# An antibody Fv against an MqsA family antitoxin

The surface our antibody covered consisted of cysteine-bearing loops, an adjoining strand and one hydrophobic side of a helix. It belonged to the MqsA family antitoxin of a type II toxin-antitoxin system from Candidatus Accumulibacter. Every structure and binding effect here was computed, not measured.

The target sequence: MKCPICRHGETRPGAVTVPLECGGMTIVFREVPALVCENCGEAFHDEAVTASLLKQAEQAAAAGVEIDVRRFAVAA

The starting antibody: VH: EVQLVESGGGLVQPGGSLRLSCAASGFDFASSFIHWVRQAPGKGLEWVAYIKADRGVISYADSVKGRFTISADTSKNTAYLQMNSLRAEDTAVYYCARFPKPTGGLWVDSSGPGFAYWGQGTLVTVSS VL: DIQMTQSPSSLSASVGDRVTITCRASQSIDDYLAWYQQKPGKAPKLLIYSTSILQSGVPSRFSGSRSGTDFTLTISSLQPEDFATYYCQQNGYLPDTFGQGTKVEIK

Modelled complex:
Amino acid sequence: MKCPICRHGETRPGAVTVPLECGGMTIVFREVPALVCENCGEAFHDEAVTASLLKQAEQAAAAGVEIDVRRFAVAA
Amino acid sequence: EVQLVESGGGLVQPGGSLRLSCAASGFDFASSFIHWVRQAPGKGLEWVAYIKADRGVISYADSVKGRFTISADTSKNTAYLQMNSLRAEDTAVYYCARFPKPTGGLWVDSSGPGFAYWGQGTLVTVSS
Amino acid sequence: DIQMTQSPSSLSASVGDRVTITCRASQSIDDYLAWYQQKPGKAPKLLIYSTSILQSGVPSRFSGSRSGTDFTLTISSLQPEDFATYYCQQNGYLPDTFGQGTKVEIK
Repeated sequence: MKCPICRHGETRPGAVTVPLECGGMTIVFREVPALVCENCGEAFHDEAVTASLLKQAEQAAAAGVEIDVRRFAVAA
Repeated sequence: EVQLVESGGGLVQPGGSLRLSCAASGFDFASSFIHWVRQAPGKGLEWVAYIKADRGVISYADSVKGRFTISADTSKNTAYLQMNSLRAEDTAVYYCARFPKPTGGLWVDSSGPGFAYWGQGTLVTVSS
Repeated sequence: DIQMTQSPSSLSASVGDRVTITCRASQSIDDYLAWYQQKPGKAPKLLIYSTSILQSGVPSRFSGSRSGTDFTLTISSLQPEDFATYYCQQNGYLPDTFGQGTKVEIK
């Protein structure tokens, strides 16, 4: 589909690294599913992926994690 | 605190040239889309151009293509609009504005929100 | 290019009135529509993006809706600070294009 940011490129399925900071914690999710624009490189996550990222980050912060790196859970 | 500050406006004769600057702070300049939008006195808004410096992604409105050049210096967090072959109809307040992108990939599936951050504008007057 | 036609071009209203401004796209723009408020000598201020999503810090008396290619900005109870010029913008397809503006004046 056409990229809504640059309005030139097409988005294609891909995977990106998502760094998050929450309450003094840093967590990096590797290989997060996304639609990635071929032209400008912007990535877009669907609602389910976004919710999962936020939930995992909140749980890690509540558990006292300061820094973590994880591979995002991939559906089989 | 996102800030955008335009400078370089002034009075110029038709056929002349002028270079506008947009100094940015408070966000990752190189990966952001910086747009120029202009407003003729007493008139509505007209999109002019954008740049995303890290990818070299640029676009122009047809009304300025071939006459205006957008560029950026990421070491100075500054975008530029070089305006050549100026015409009376280029007379306007020129704004730079930031078009949003997902922060850390945490954007809901909706399209981008629009121009939430604008500079104060710089006036360009093209007159004999 | 996609033309955005705003109506009315101006209106007079009193504090407390319900105000409706419409914007028609010349072709489908999906939900890629934003509304801006602009006061004299100032840059535009984003009110609504994606047709109906309120920008952070914007009062809830502002709302947006869509019917096909017709878009509506509604101010449910006009306040003194709302007297301004309002613009719609499509930002789904380059070039981005703006409506000509609607001036909301005190009656």

We number each chain sequentially, without an antibody numbering scheme. At the outset, heavy-chain Phe33, Tyr50, Lys52, Arg55 and Val57 gathered around target Cys6 and Cys40, while the long CDR-H3 loop reached the helix. The light chain met target Pro4 and Arg7. This design was our first reference, meaning the best design so far, from which each mutant was made.

## Heavy-chain K52Y + F99V + G104S + L106P

With K52Y + F99V + G104S + L106P, binding was expected to decrease relative to the reference. Heavy-chain Lys52 had paired with target Glu42, Phe99 had covered target Ile5, Gly104 had grazed target Val18, and Leu106 had rested on the helix. The mutant could not be placed reliably, so we could neither follow those contacts nor blame one mutation.

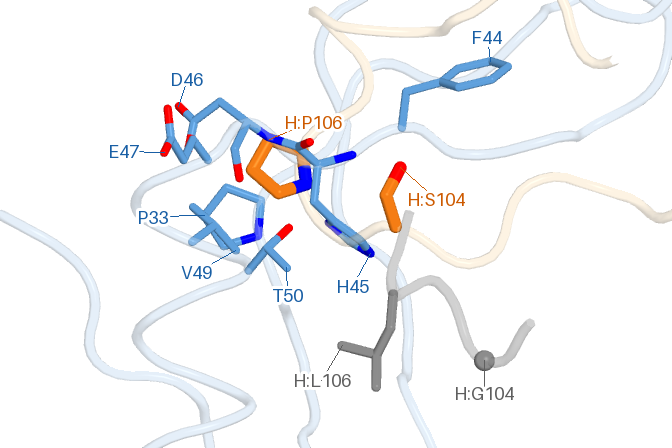
Heavy-chain L106P + G104S are laid onto the earlier pose near target Phe44, His45 and Thr50, with old side chains gray, new ones orange and target residues blue. These views use one predicted model apiece and draw its polar contacts as dashes; only those that persist from model to model count as bonds in the text.

## Heavy-chain Y50L + P102L + G105R + S111D

Against the reference, Y50L + P102L + G105R + S111D lost on predicted affinity. Heavy-chain Tyr50 had hydrogen-bonded to the backbone of target Cys6, and Pro102 had leaned on target Phe44; the other two positions had made little or no contact. Leucine lacks tyrosine's hydroxyl, a possible cost, but the mutant's binding geometry was uncertain.

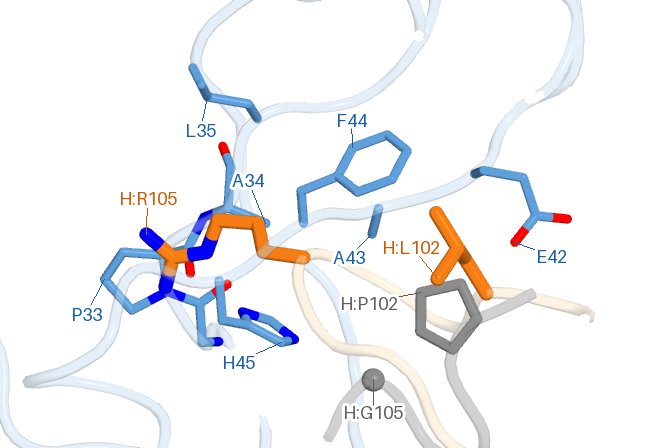
Heavy-chain G105R + P102L are overlaid on the earlier pose near target Glu42, Phe44 and His45.

## Light-chain G92D

From what the model said, G92D likely enhanced binding. The glycine had only brushed target Arg7. Aspartate formed a salt bridge and a backbone hydrogen bond with target Lys2, and meeting that positive charge apparently outweighed the loss of contact between heavy-chain Leu106 and target Leu20. This mutant became the reference.

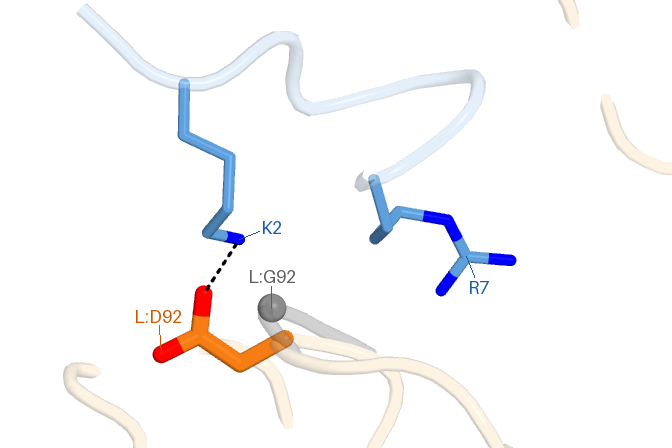
Light-chain G92D is shown with target Lys2 and Arg7.

## Heavy-chain D109I

Once D109I was in place, binding was expected to increase. The aspartate had held no lasting contact, whereas isoleucine nestled against target Met1, Leu35, Phe44, His45 and Asp46 and formed a backbone-to-backbone hydrogen bond with His45. A largely hydrophobic patch with an acid at its edge plausibly suited isoleucine better than a carboxylate.

Nearby, heavy-chain Trp107 gained contacts with target Glu42 and Phe44, although heavy-chain Phe99 and Lys101 lost packing. D109I was carried forward.

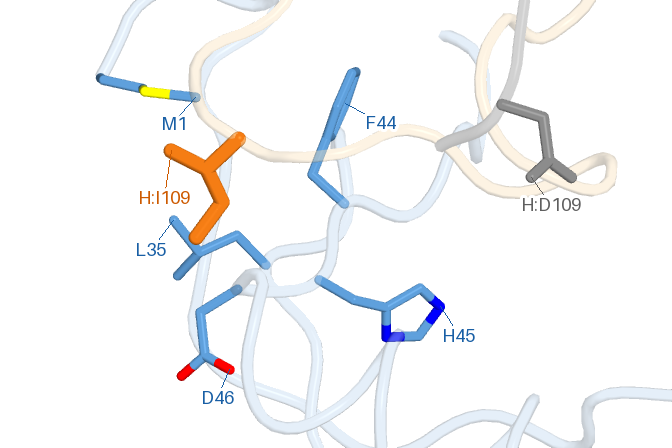
Heavy-chain D109I is shown among target Met1, Leu35, Phe44, His45 and Asp46, with the old binder laid onto the new pose.

## Heavy-chain S110G + S111R + light-chain Y93V

S110G + S111R + Y93V beat the reference on predicted affinity. Heavy-chain Arg111 made a salt bridge to target Glu47, where serine had had no stable partner. Heavy-chain Gly110 gave up a faint touch on that glutamate, and light-chain Val93 only skimmed target Lys2 and Arg7, where tyrosine had lain against Lys2. The new charge pair was a tempting explanation, but it was not isolated. All three mutations were kept.

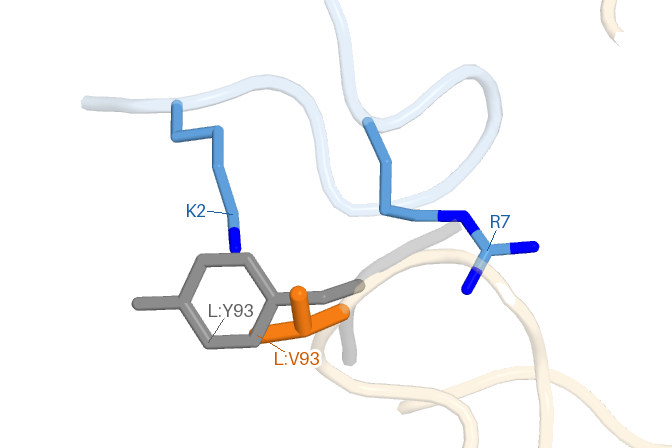
Light-chain Y93V appears beside target Lys2 and Arg7.

## Heavy-chain F33S + S59R + light-chain Y32W + L94V

According to the model, F33S + S59R + Y32W + L94V likely diminished binding. Heavy-chain Phe33 had spanned target Ile5, Cys6, Cys40 and Glu42, while serine hardly reached Ile5. Heavy-chain Arg59 kept a hydrogen bond to target His8 and added packing there. Light-chain Trp32 stayed on target Pro4, and light-chain Val94 held target Arg7 but released His8. Losing the phenyl ring seemed the likeliest cost, though all four changed together.

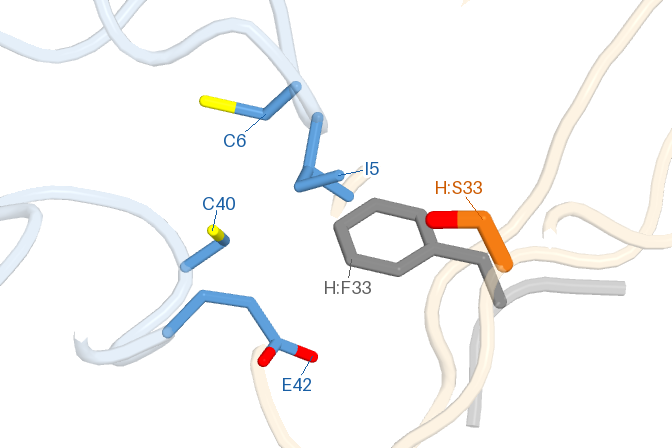
Heavy-chain F33S faces target Ile5, Cys6, Cys40 and Glu42.

## Heavy-chain Y50F + K52E + S59L

With Y50F + K52E + S59L, binding was expected to fall sharply. Heavy-chain Tyr50 and Lys52 had hydrogen-bonded to the target backbone at Cys6 and Cys40, and Ser59 to target His8. The mutations removed all three side-chain donors and put an acid where lysine had paired with target Glu42. Lost bonds and charge repulsion could explain the drop, but no dependable structure emerged to check this.

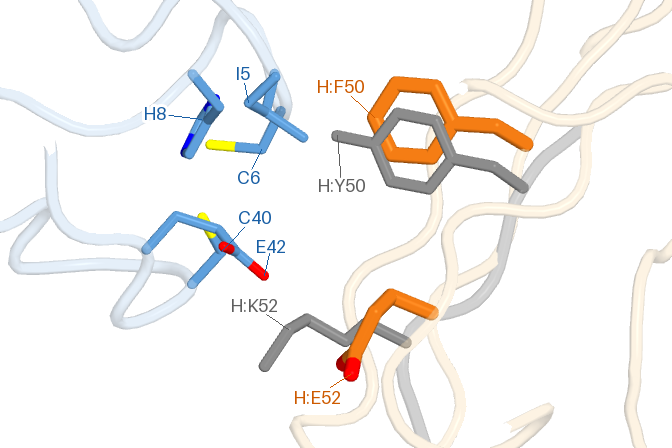
Heavy-chain Y50F + K52E are shown with target Cys6, His8, Cys40 and Glu42.

## Heavy-chain T103P

T103P roughly tied with the reference on predicted affinity. Neither threonine nor proline made persistent contact with the target, and the loop seemed to tolerate proline's restricted backbone here. The reference stayed as it was.

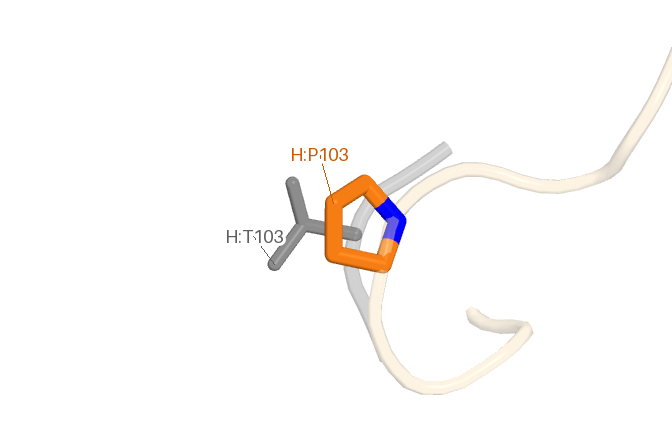
Heavy-chain T103P is shown with no target residue close enough to draw.

## Heavy-chain I109Y

From what the model said, I109Y likely had little effect on binding. Tyrosine still covered target Met1, Leu35 and Phe44, but lost isoleucine's contacts with His45 and Asp46, including the backbone hydrogen bond. This suggested that covering the hydrophobic patch mattered most, and that a ring could also do it. Isoleucine was retained.

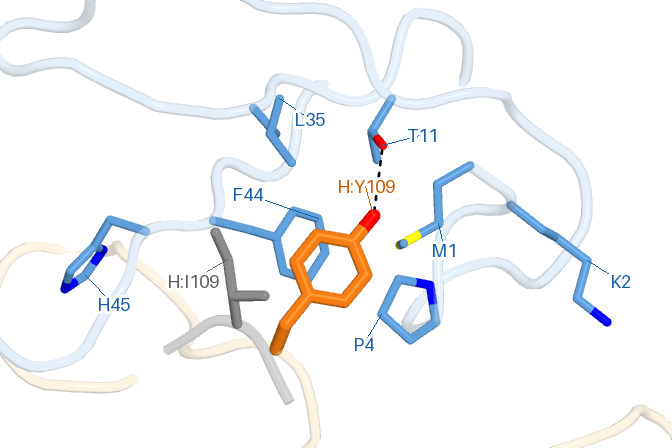
Heavy-chain I109Y sits near target Met1, Leu35, Phe44 and His45.

## Heavy-chain T103P + A116G + light-chain D30S + D31N

Once T103P + A116G + D30S + D31N were introduced, binding was expected to rise. None of these positions steadily touched the target before or after, and heavy-chain Lys52 even lost its salt bridge to target Glu42. The contacts did not explain the gain. All four entered the reference, including the proline that had been neutral alone.

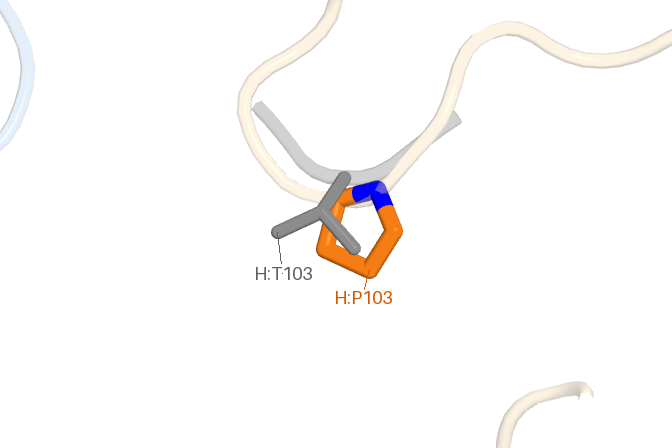
Heavy-chain T103P appears with no target residue within drawing distance.

## Light-chain V93E

Against the reference, V93E came out about even on predicted affinity. Valine had only grazed target Lys2 and Arg7. Glutamate made a salt bridge to Lys2, and heavy-chain Phe99 gained contact with target Arg7. Light-chain Asp92 already paired with that lysine, so perhaps a second acid had little to add. Valine stayed.

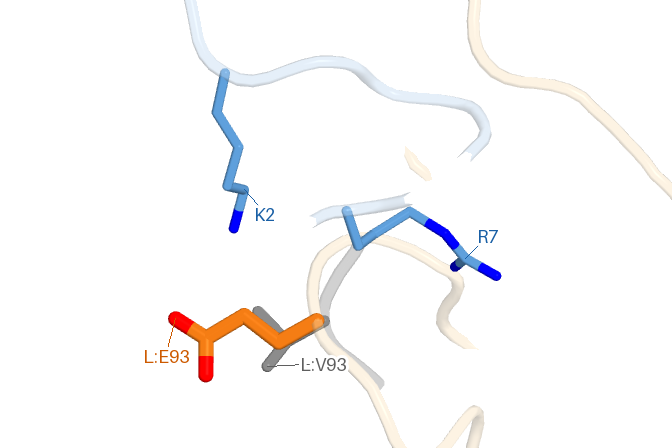
Light-chain V93E is shown beside target Lys2 and Arg7.

## Heavy-chain F33V + light-chain D96Q

The model indicated that F33V + D96Q likely weakened binding greatly. The pair removed the heavy-chain ring over target Ile5, Cys6, Cys40 and Glu42, along with the light-chain charge that paired with target Arg7. No trustworthy binding arrangement was found, and either loss, or both, could have been responsible.

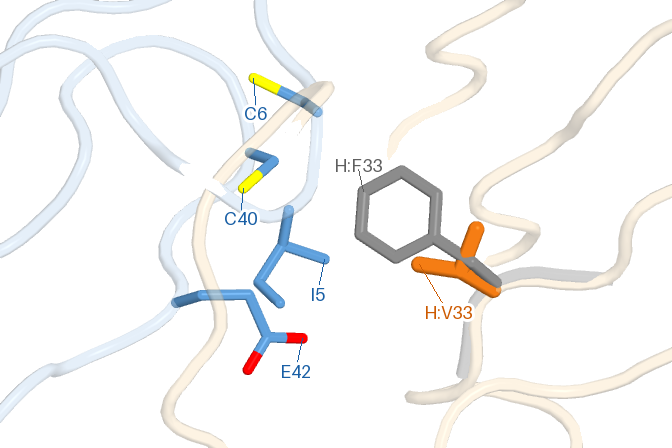
Heavy-chain F33V is laid onto the earlier pose with target Ile5, Cys6, Cys40 and Glu42.

## Heavy-chain P100H + K101E

With P100H + K101E, binding was expected to increase over the reference. Neither new residue held on to the target, and of the old pair only lysine had brushed target Glu42. Elsewhere in the heavy chain, Phe99 regained target Ile5 and Leu106 picked up target Val18 and Leu53, while Trp107 lost packing against target Glu42. The mutations may have acted indirectly, by changing how CDR-H3 settled. Both were carried forward.

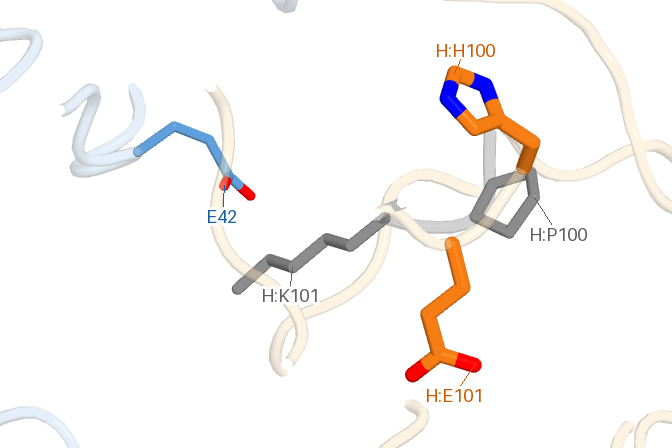
Heavy-chain P100H + K101E are shown with target Glu42.

## Heavy-chain V57T + G104R + I109T + light-chain V93Y

V57T + G104R + I109T + V93Y lost to the reference on predicted affinity. Heavy-chain Thr109 still hydrogen-bonded to the backbone of target His45 but no longer covered the hydrophobic patch, and heavy-chain Thr57 loosened from target Asn39 and Cys40. Heavy-chain Leu106 and Val108 also lost contacts on the helix.

In exchange, heavy-chain Arg104 reached target Leu54 and the backbone of Glu21, where glycine had made only glancing contact, and light-chain Tyr93 returned to target Lys2. These additions apparently could not repay the lost packing.

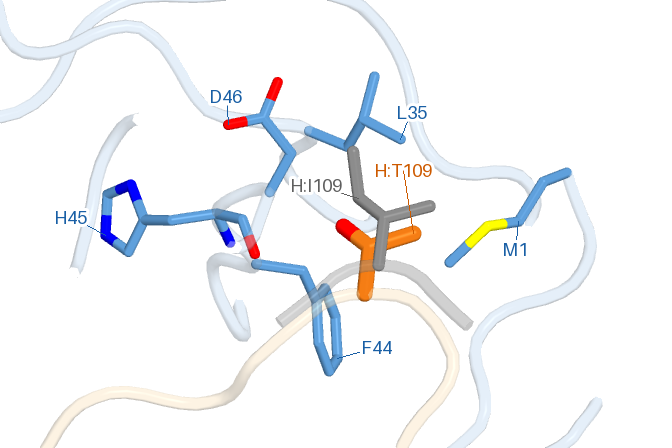
Heavy-chain I109T is shown among target Met1, Leu35, Phe44, His45 and Asp46.

## Light-chain N31D

By the model's account, N31D likely left binding about the same. Neither residue had a regular partner on the target. Since this restored the starting aspartate, it suggested that the earlier D31N contributed little in this background. The reference kept asparagine.

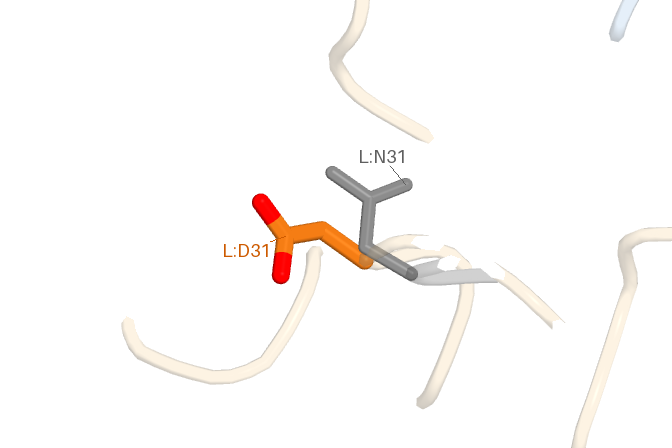
Light-chain N31D is shown with no target residue near enough to include.

## Heavy-chain R55Y + I109D + R111S + light-chain D92G

Once R55Y + I109D + R111S + D92G were made, binding was expected to drop far below the reference. Three of these undid adopted mutations. Heavy-chain Asp109 kept only target Met1 and the backbone bond to His45, heavy-chain Ser111 lost the salt bridge to target Glu47, and light-chain Gly92 let go of target Lys2. Heavy-chain Tyr55 lay against target Cys40 and Gly41 but lacked arginine's hydrogen bond to the Asn39 backbone. The losses probably accumulated, in unknown shares.

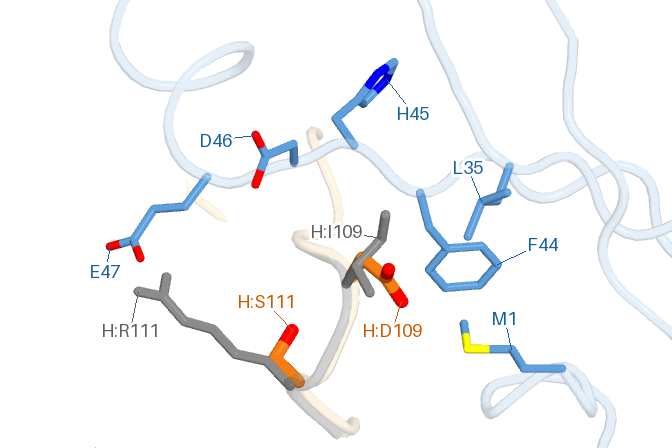
Heavy-chain I109D + R111S appear with target Met1, Leu35, Phe44, His45 and Glu47.

## Heavy-chain F99I + L106Y + light-chain D92E

Against the reference, F99I + L106Y + D92E lost heavily on predicted affinity. Heavy-chain Ile99 scarcely reached target Ile5, and Tyr106 kept most of leucine's contacts but missed target Leu54. Heavy-chain Val108 came off target Thr50. Light-chain Glu92 had aspartate's charge yet lost both links to target Lys2, suggesting that side-chain length mattered there. Renewed heavy-chain contacts with target Glu42 did not compensate, and no single cause was isolated.

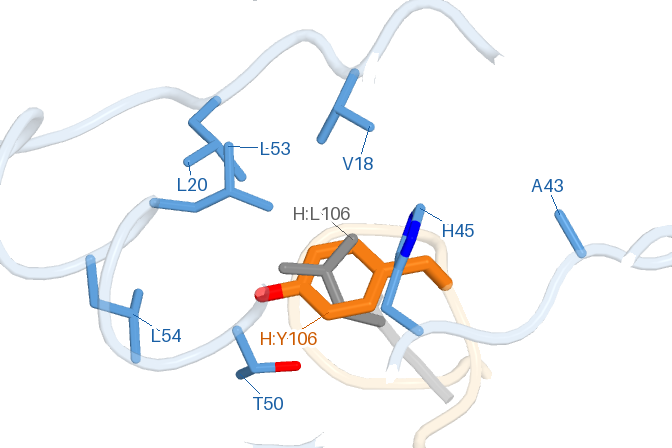
Heavy-chain L106Y is shown with target Val18, His45, Thr50, Leu53 and Leu54.

## The mutations taken together

The overall best design carried heavy-chain P100H + K101E + T103P + D109I + S110G + S111R + A116G and light-chain D30S + D31N + G92D + Y93V. It was predicted to bind far better than the start, and its interface was modelled with confidence.

Its sequence: VH: EVQLVESGGGLVQPGGSLRLSCAASGFDFASSFIHWVRQAPGKGLEWVAYIKADRGVISYADSVKGRFTISADTSKNTAYLQMNSLRAEDTAVYYCARFHEPPGGLWVIGRGPGFGYWGQGTLVTVSS VL: DIQMTQSPSSLSASVGDRVTITCRASQSISNYLAWYQQKPGKAPKLLIYSTSILQSGVPSRFSGSRSGTDFTLTISSLQPEDFATYYCQQNDVLPDTFGQGTKVEIK

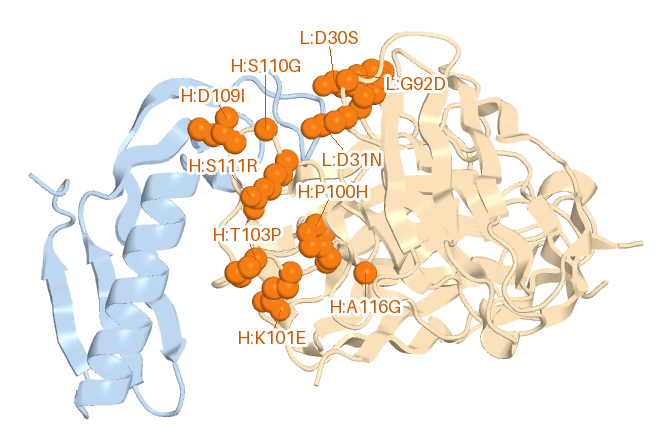
The whole final complex is shown with the target pale blue, the binder pale orange and side chains that differ from the start as orange spheres.

So what did this target want? The clearest lessons came from single mutations. The predictions favored a substantial hydrophobic side chain, isoleucine or tyrosine, at heavy-chain 109 over target Met1, Leu35 and Phe44, and an aspartate at light-chain 92 facing target Lys2.

With the weaker evidence of grouped mutations, they favored heavy-chain Arg111 opposite target Glu47 and light-chain Asp96 opposite target Arg7. Over the cysteine loops, they favored keeping the heavy-chain rings of Phe33 and Phe99 and the hydrogen-bond donors Tyr50, Lys52 and Arg55. Heavy-chain Leu106, Trp107 and Val108 supplied nonpolar cover for the target's helix and strands, possibly helped by loop residues that made no contact themselves.

The predictions argued against combinations that shrank heavy-chain Phe33, stripped those donors, put a small polar or acidic residue at heavy-chain 109, or replaced light-chain Asp92, even with glutamate. Extra polar contacts were no guarantee: a second salt bridge to target Lys2 left predicted affinity about where it was.